Target, Transcriptional modulator of MazE/toxin MazF from Hyphomicrobiales: MKRGDVVIVALPGDYGKARPAVVLQNDRLAGKLDSSVIALLTTFDEGARVLRVAVEPTKENGLAKTSRVMVDKLYSLPRHRMREAIGHLDTETMLNVDRALMMLLALDPLRVNDRSSPSEGDTP

Starting antibody Fv, numbered sequentially along each chain: VH: QVQLVQSGAEVKKPGASVKVSCKASGYTFTDHDMHWVRQAPGQGLEWMGYIDIDIDETKYAQNFQDRVTMTRDTSISTAYMELSRLRSDDTAVYYCARLPDEGFGVAFGYWGQGTTVTVSS VL: DIVMSQSPSSLSASVGDRVTITCKSSQSLYDDDISKNWLAWYQQKPGKSPKLLIYWASTRASGVPDRFSGSGSGTDFTLTISSLQPEDFATYYCQQSSDGITFGQGTKLEIK

Co-folded model of the target and the binder:
Amino acid sequence: MKRGDVVIVALPGDYGKARPAVVLQNDRLAGKLDSSVIALLTTFDEGARVLRVAVEPTKENGLAKTSRVMVDKLYSLPRHRMREAIGHLDTETMLNVDRALMMLLALDPLRVNDRSSPSEGDTP
Amino acid sequence: QVQLVQSGAEVKKPGASVKVSCKASGYTFTDHDMHWVRQAPGQGLEWMGYIDIDIDETKYAQNFQDRVTMTRDTSISTAYMELSRLRSDDTAVYYCARLPDEGFGVAFGYWGQGTTVTVSS
Amino acid sequence: DIVMSQSPSSLSASVGDRVTITCKSSQSLYDDDISKNWLAWYQQKPGKSPKLLIYWASTRASGVPDRFSGSGSGTDFTLTISSLQPEDFATYYCQQSSDGITFGQGTKLEIK
């Protein structure tokens, strides 16, 4: 299982229902944790659009319909709640997921914990 | 392989409680939820609820919400279902059940042998 | 609650016959997110626990003989036994898990 894989998962407290999800866990942590971080996929076009990354179905991603990565629906799941990948998201889609995650989580390495002074020409 | 072995038959009076056990083996107990299903004589199957063994959380069917308690003891790989304020129409075979290893549908691939509970005055 | 209606209530058939059992739900069981139906079929013999035959309406559970197949989508579903064997004498149940969990009333299959 790798970051960007489309997998089927069963969430706690949901009768064991199967849901599509995308793996977000850093591949460098593979085998070092007993869980993996995922974001759910949905076919519904509702909710906060800035936190929804549209994905068109392809053979490579294994999706049957236009779906959305819900970056605000993150779960840390143990391996036994995850199944083999049914596909993989392309690089451009994953970049859009990364941007949405950075916005959701307020991740800005240039701003947070950087004690260096701004360099010349740093303004837009 | 996977086995679910339930406690023996019970005879109870109306108003009493019954606690049925389900001992699991052949898999990691905390990796799977445990469901409970009953079947009255000559009747179909009725889902009662489940317990998430990993996090110790429960969900009950509405008809049982105020009378059923599902628990587990992970040290002995055993799930329990307790039904209180028994009535004669609670006479049934009670099953514990688990989803199959594939786990894609909410369907029950493994079943206990059943526990007959008879409620009579 | 989703009501599950099976038909027929009972039937008799001979070894080698093709048998169909139908199940109708009061609401659609199709889930667009996974492109599957939340429908399962079980076999139960007298005095025994139920045995899972089919899940997701048409996926055969592990170890289930090829003569058992499921079909249908939405609200109408069918279990088919293509060539009835003596050991197929049983009661058959459908089950939905789209909203809560409910079972059909059962179809008793008697072998002549």

All structures and binding outcomes here are computed predictions, not measurements.

## Variant 1: VH 31 and VL 32

VH p.Asp31Tyr + VL p.Asp32Ser replaces a CDR-H1 aspartate that contacts target His80 and a CDR-L1 aspartate salt-bridged to target Lys65. The result is a predicted gain, and this variant becomes the parent, the design on which further swaps are made.

VH Tyr31 rests against target His80 without the former backbone hydrogen bond, and VL Ser32 hydrogen-bonds to target Thr43. VL Asp31 loses its salt bridge to target Arg19. The new contacts may outweigh the lost charge pairs, but neither swap can be credited alone.

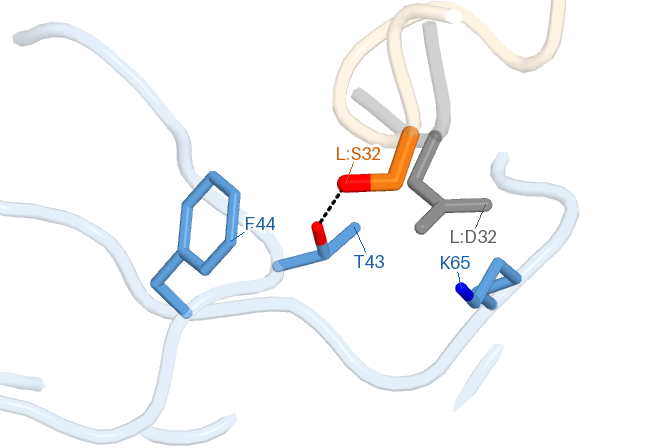
VL p.Asp32Ser, with the old side chain gray, the new one orange, and target Thr43, Phe44 and Lys65 blue. In every panel, a dashed line is a polar contact in that particular model; the text follows the consensus of the predictions, so the two can differ.

## Variant 2: VH 101 and VL 97

VH p.Asp101Glu + VL p.Ser97Asn alters a CDR-H3 aspartate with no persistent target contact and a CDR-L3 serine whose backbone hydrogen-bonds to target Lys17. Predicted binding is far weaker, and the parent stays. No reliable arrangement of the complex emerges, so crowding by either larger side chain is only a possibility.

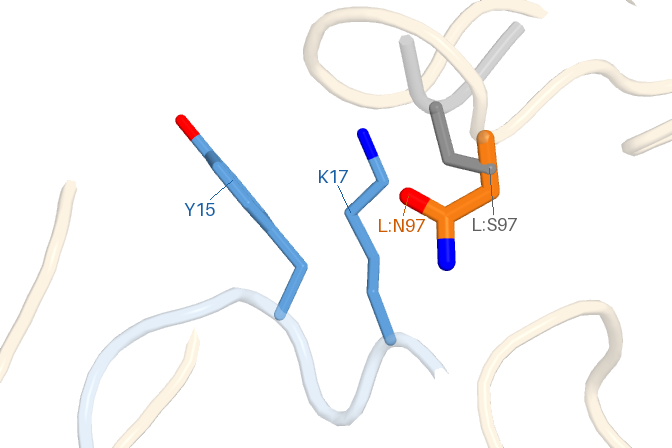
VL p.Ser97Asn beside target Tyr15 and Lys17.

## Variant 3: VL 99

VL p.Asp99Tyr replaces a CDR-L3 aspartate that grazes target Lys17. The modelled interaction gets weaker, and the swap is dropped. The tyrosine finds no lasting partner, although VH Phe104 adds packing against target Val9 and Arg81. Removing a negative charge near the lysine may be the cost.

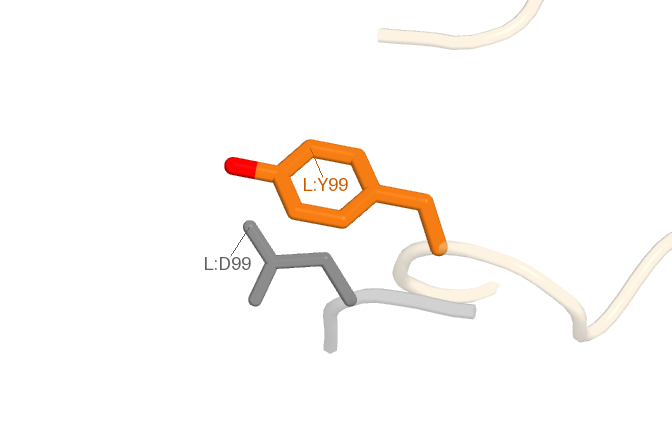
VL p.Asp99Tyr, with no target residue close enough to draw.

## Variant 4: VH 52 and 54

VH p.Asp52Tyr + VH p.Asp54Tyr changes CDR-H2, where Asp52 forms a salt bridge with target Arg81 and Asp54 lightly contacts target Pro78, His80 and Arg81. A large predicted loss follows, leaving the parent unchanged. The Fv cannot be placed with confidence, plausibly because bulky neutral rings suit the arginine less than compact acids do.

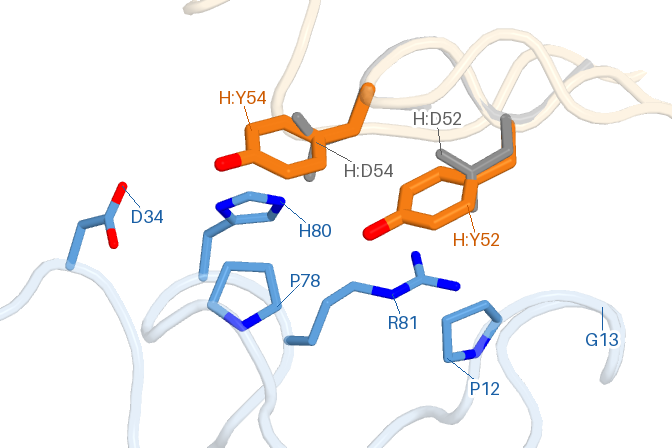
VH p.Asp52Tyr + VH p.Asp54Tyr near target Pro78, His80 and Arg81.

## Variant 5: VH 52 and 104

VH p.Asp52Ile + VH p.Phe104Arg replaces the acid paired with target Arg81 and a CDR-H3 ring lying against target Ile8, Ala18 and Arg83. The pair is predicted to destabilize the complex and is not kept.

VH Ile52 meets target Pro12, while VH Asp33 takes over the bridge to target Arg81. VH Arg104 retains target Ala18 and pairs with target Glu84. The new charge pairs apparently do not make up for the original acid, the ring, or both.

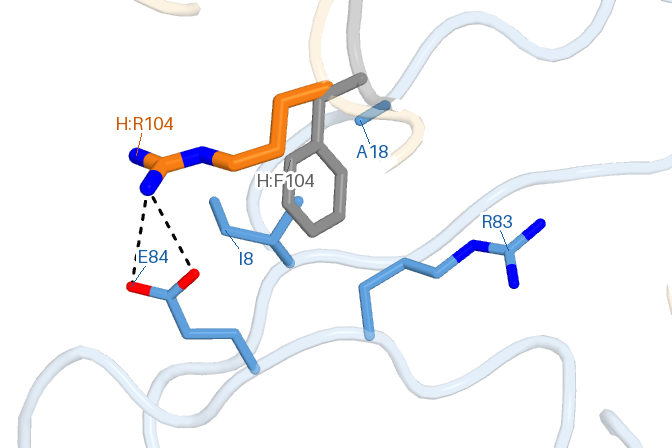
VH p.Phe104Arg among target Ile8, Ala18, Arg83 and Glu84.

## Variant 6: VL 33

VL p.Asp33Tyr replaces a CDR-L1 aspartate that sits against target Pro20 and Thr42 and hydrogen-bonds to the backbone and side chain of target Thr43. The modelled interaction gets much weaker, so the parent stands. No dependable binding mode is found. This polar site probably needs a small hydrogen-bond acceptor and has little room for a ring.

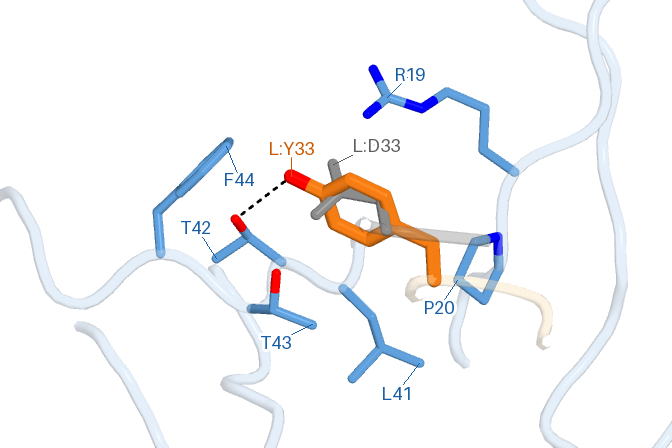
VL p.Asp33Tyr near target Pro20, Thr42, Thr43 and Phe44.

## Variant 7: VL 38 and 97

VL p.Trp38Tyr + VL p.Ser97Gly shrinks a CDR-L1 tryptophan resting on target Lys17 and Ala18, and the serine whose backbone bonds to that lysine. Predicted binding is stronger, and both swaps enter the parent.

VL Tyr38 still lies along target Lys17 and now hydrogen-bonds to the backbone of target Ala18. VL Gly97 only brushes the lysine, and VH Phe104 gains contact with target Val9. The tyrosine hydroxyl is a plausible contributor, though its effect is not isolated.

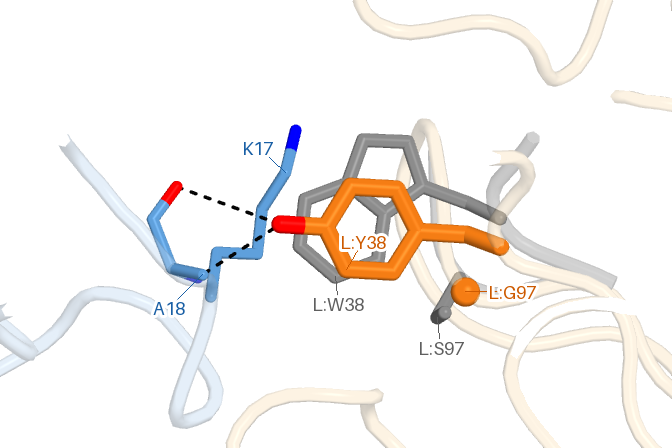
VL p.Trp38Tyr + VL p.Ser97Gly beside target Lys17 and Ala18.

## Variant 8: VH 101 and VL 33

VH p.Asp101Arg + VL p.Asp33Leu removes one acid in marginal contact with target Arg83 and another that nestles among target Pro20, Thr42 and Phe44, hydrogen-bonding to target Thr42 and Thr43. The predicted loss is large, and neither swap is retained.

The new contacts cannot be assigned reliably. Leucine lacks aspartate's hydrogen-bonding side chain, and the added arginine might repel target Arg83.

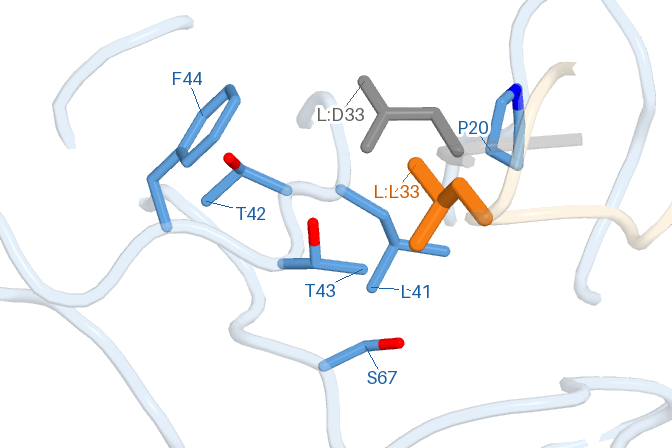
VL p.Asp33Leu near target Pro20, Thr42, Thr43 and Phe44.

## Variant 9: VL 100

VL p.Gly100Asn adds a side chain where CDR-L3 just reaches target Tyr15. Predicted binding is essentially unchanged, and the parent keeps glycine. The asparagine's backbone hydrogen-bonds to target Tyr15, while VH Lys59 loses its bond to the backbone of target Gly13, so the changes may cancel.

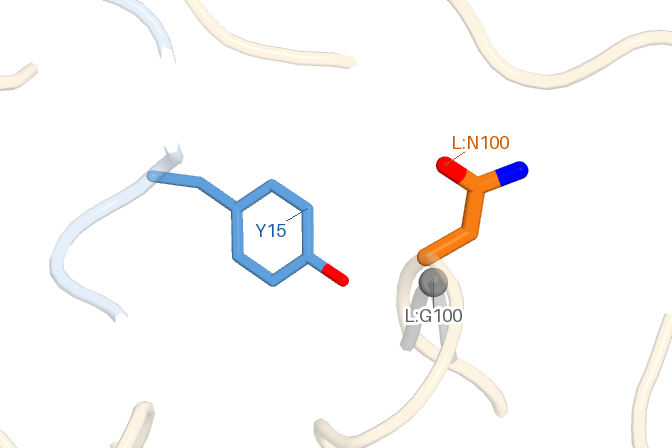
VL p.Gly100Asn beside target Tyr15.

## Variant 10: VH 104 and VL 33

VH p.Phe104His + VL p.Asp33Pro replaces the ring covering target Ile8, Val9, Ala10, Ala18 and Arg83, and the acid bonded to target Thr42 and Thr43. The combination is predicted to destabilize the complex severely and is discarded.

The bound geometry is uncertain. Proline cannot reproduce the carboxylate's bonds and may distort the loop, while histidine offers a less hydrophobic ring.

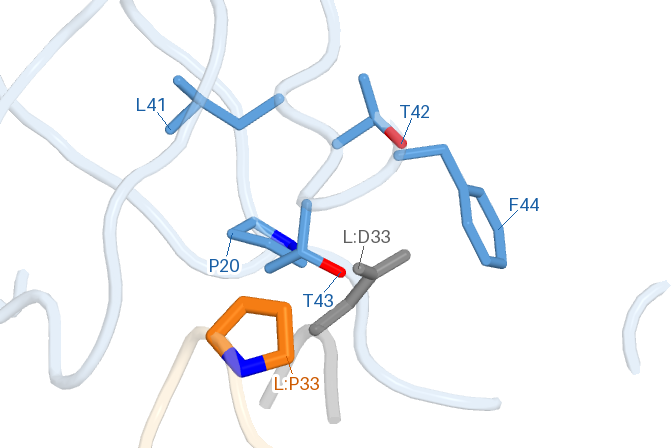
VL p.Asp33Pro near target Pro20, Thr42, Thr43 and Phe44.

## Variant 11: VL 35

VL p.Ser35Asp replaces a CDR-L1 serine in faint contact with target Ala64. The swap is predicted to stabilize the complex and joins the parent. Aspartate sits more fully against the alanine. Attraction to neighboring target Lys65 may also help, although no salt bridge appears.

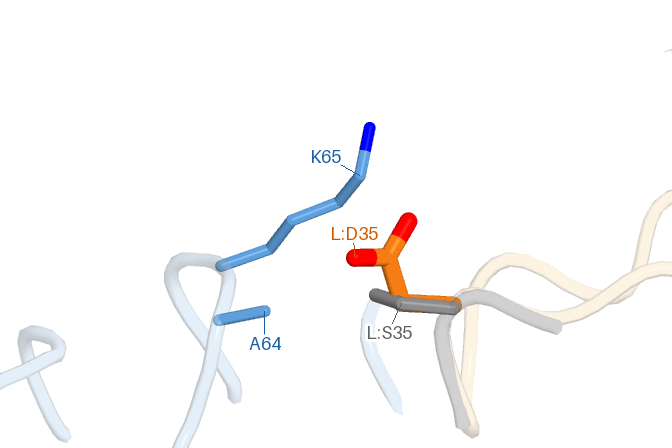
VL p.Ser35Asp beside target Ala64 and Lys65.

## Variant 12: VL 32 and 38

VL p.Ser32Asn + VL p.Tyr38Trp changes the serine bonded to target Thr43 and the tyrosine engaging target Lys17 and the Ala18 backbone. Predicted binding is weaker, and the parent is retained.

VL Asn32 hydrogen-bonds to target Thr43 and Lys65, while VL Trp38 contacts target Lys17 and Ala18 without the backbone bond. Elsewhere, losses include the bond from VH Asp52 to target Gly13. A preference for tyrosine at VL 38 fits variant 7 too, but neither comparison isolates it.

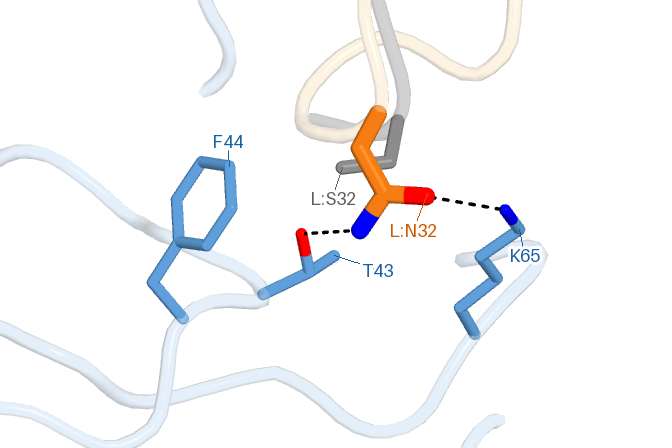
VL p.Ser32Asn beside target Thr43, Phe44 and Lys65.

## Variant 13: VH 52 and 104

VH p.Asp52Asn + VH p.Phe104Asp neutralizes the acid engaging target Arg81 and the Gly13 backbone, and removes the ring over target Ile8, Ala10, Ala18 and Arg83. This gives a predicted loss and is not carried forward.

VH Asn52 makes only glancing contacts, and VH Asp54 also loses its bridge to target Arg81, which pairs with VH Asp33 instead. VH Asp104 keeps target Ile8 and bridges to target Arg83 but leaves the alanines. As in variant 5, new charge pairs seem insufficient compensation.

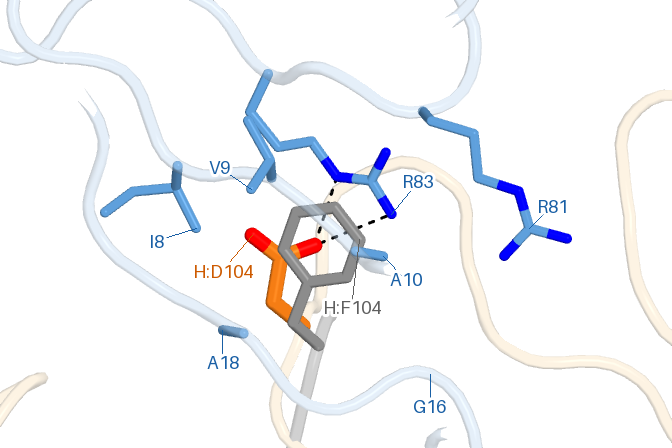
VH p.Phe104Asp among target Ile8, Ala10, Ala18 and Arg83.

## Variant 14: VL 35

VL p.Asp35Thr replaces the aspartate lying against target Ala64. The modelled interaction gets weaker, so aspartate stays. Threonine keeps that packing, and VH Tyr50 gains a bond to the backbone of target Tyr15, so contacts do not explain the loss. A benefit from negative charge would fit aspartate's advantage over both serine and threonine.

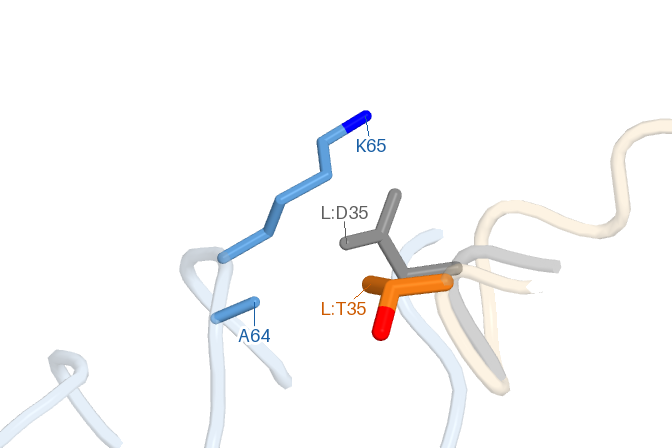
VL p.Asp35Thr beside target Ala64 and Lys65.

## Variant 15: VH 50 and VL 31

VH p.Tyr50Leu + VL p.Asp31Glu replaces a CDR-H2 tyrosine that contacts target Tyr15 and bonds to the backbone of target Gly13 and Asp14, and a CDR-L1 aspartate skimming target Ala18. Predicted binding stays about level, and the parent is unchanged.

VH Leu50 retains only the packing with target Tyr15, and VL Glu31 grazes target Phe44. VL Ile34 trades target Ile8 for Arg19 and Pro20. The tyrosine's hydrogen bonds may be dispensable, or offset by this repacking.

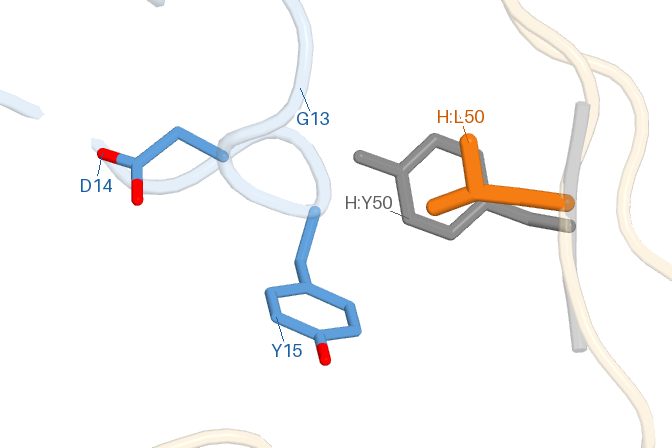
VH p.Tyr50Leu beside target Gly13, Asp14 and Tyr15.

## Variant 16: VH 104 and VL 31

VH p.Phe104Tyr + VL p.Asp31Val adds a hydroxyl to the ring over target Ile8, Ala10, Ala18 and Arg83, and removes the acid near target Ala18. The outcome is a predicted loss, and neither swap is kept.

VH Tyr104 hydrogen-bonds to target Glu84 but loses target Ala10, and VL Val31 has no consistent partner. A shifted ring or the missing charge could be responsible.

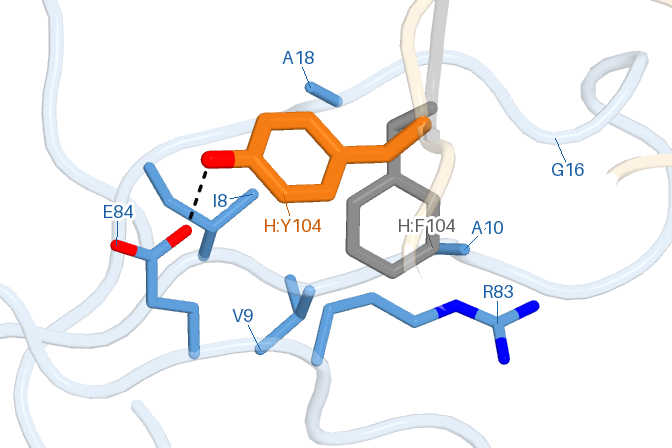
VH p.Phe104Tyr among target Ile8, Ala10, Ala18, Arg83 and Glu84.

## What the predictions favor

The best design is variant 11, carrying VH p.Asp31Tyr + VL p.Asp32Ser + VL p.Ser35Asp + VL p.Trp38Tyr + VL p.Ser97Gly. It shows a large predicted gain over the start, with moderate confidence in the modelled interface.

Its sequence: VH: QVQLVQSGAEVKKPGASVKVSCKASGYTFTYHDMHWVRQAPGQGLEWMGYIDIDIDETKYAQNFQDRVTMTRDTSISTAYMELSRLRSDDTAVYYCARLPDEGFGVAFGYWGQGTTVTVSS VL: DIVMSQSPSSLSASVGDRVTITCKSSQSLYDSDIDKNYLAWYQQKPGKSPKLLIYWASTRASGVPDRFSGSGSGTDFTLTISSLQPEDFATYYCQQGSDGITFGQGTKLEIK

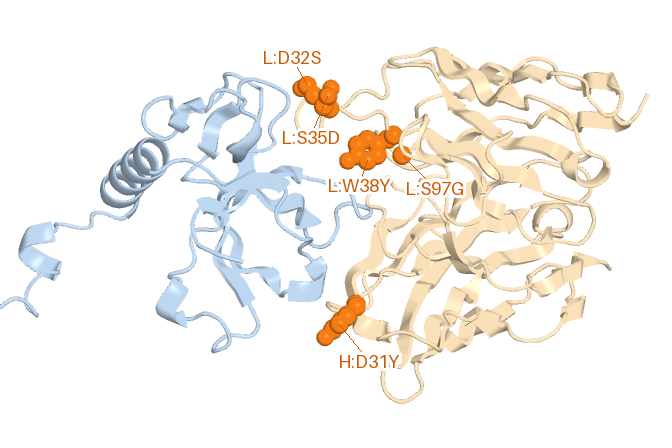
The whole final complex, with the target pale blue, the binder pale orange, and side chains that differ from the start as orange spheres.

The predictions favor compact acids at specific sites. Single swaps support VL Asp33 at target Thr42 and Thr43, VL Asp35 beside target Ala64, and VL Asp99 near target Lys17. Paired swaps suggest keeping VH Asp52 and Asp54 at target Arg81, and the nonpolar ring of VH Phe104 over target Ile8, Ala10 and Ala18.

VH Tyr31 against target His80, VL Ser32 at target Thr43, VL Tyr38 along target Lys17 and Ala18, and VL Gly97 are favored, though only tested in combination. Target Tyr15 is met by VH Trp47, Tyr50, Lys59 and Val106, and hydrophobic packing may suffice at VH 50.

The predictions most consistently disfavor replacing VL Asp33 with a bulky or nonpolar residue. They also weigh against variants that remove the CDR-H2 acids or make VH 104 more polar, even when a new salt bridge or hydrogen bond forms.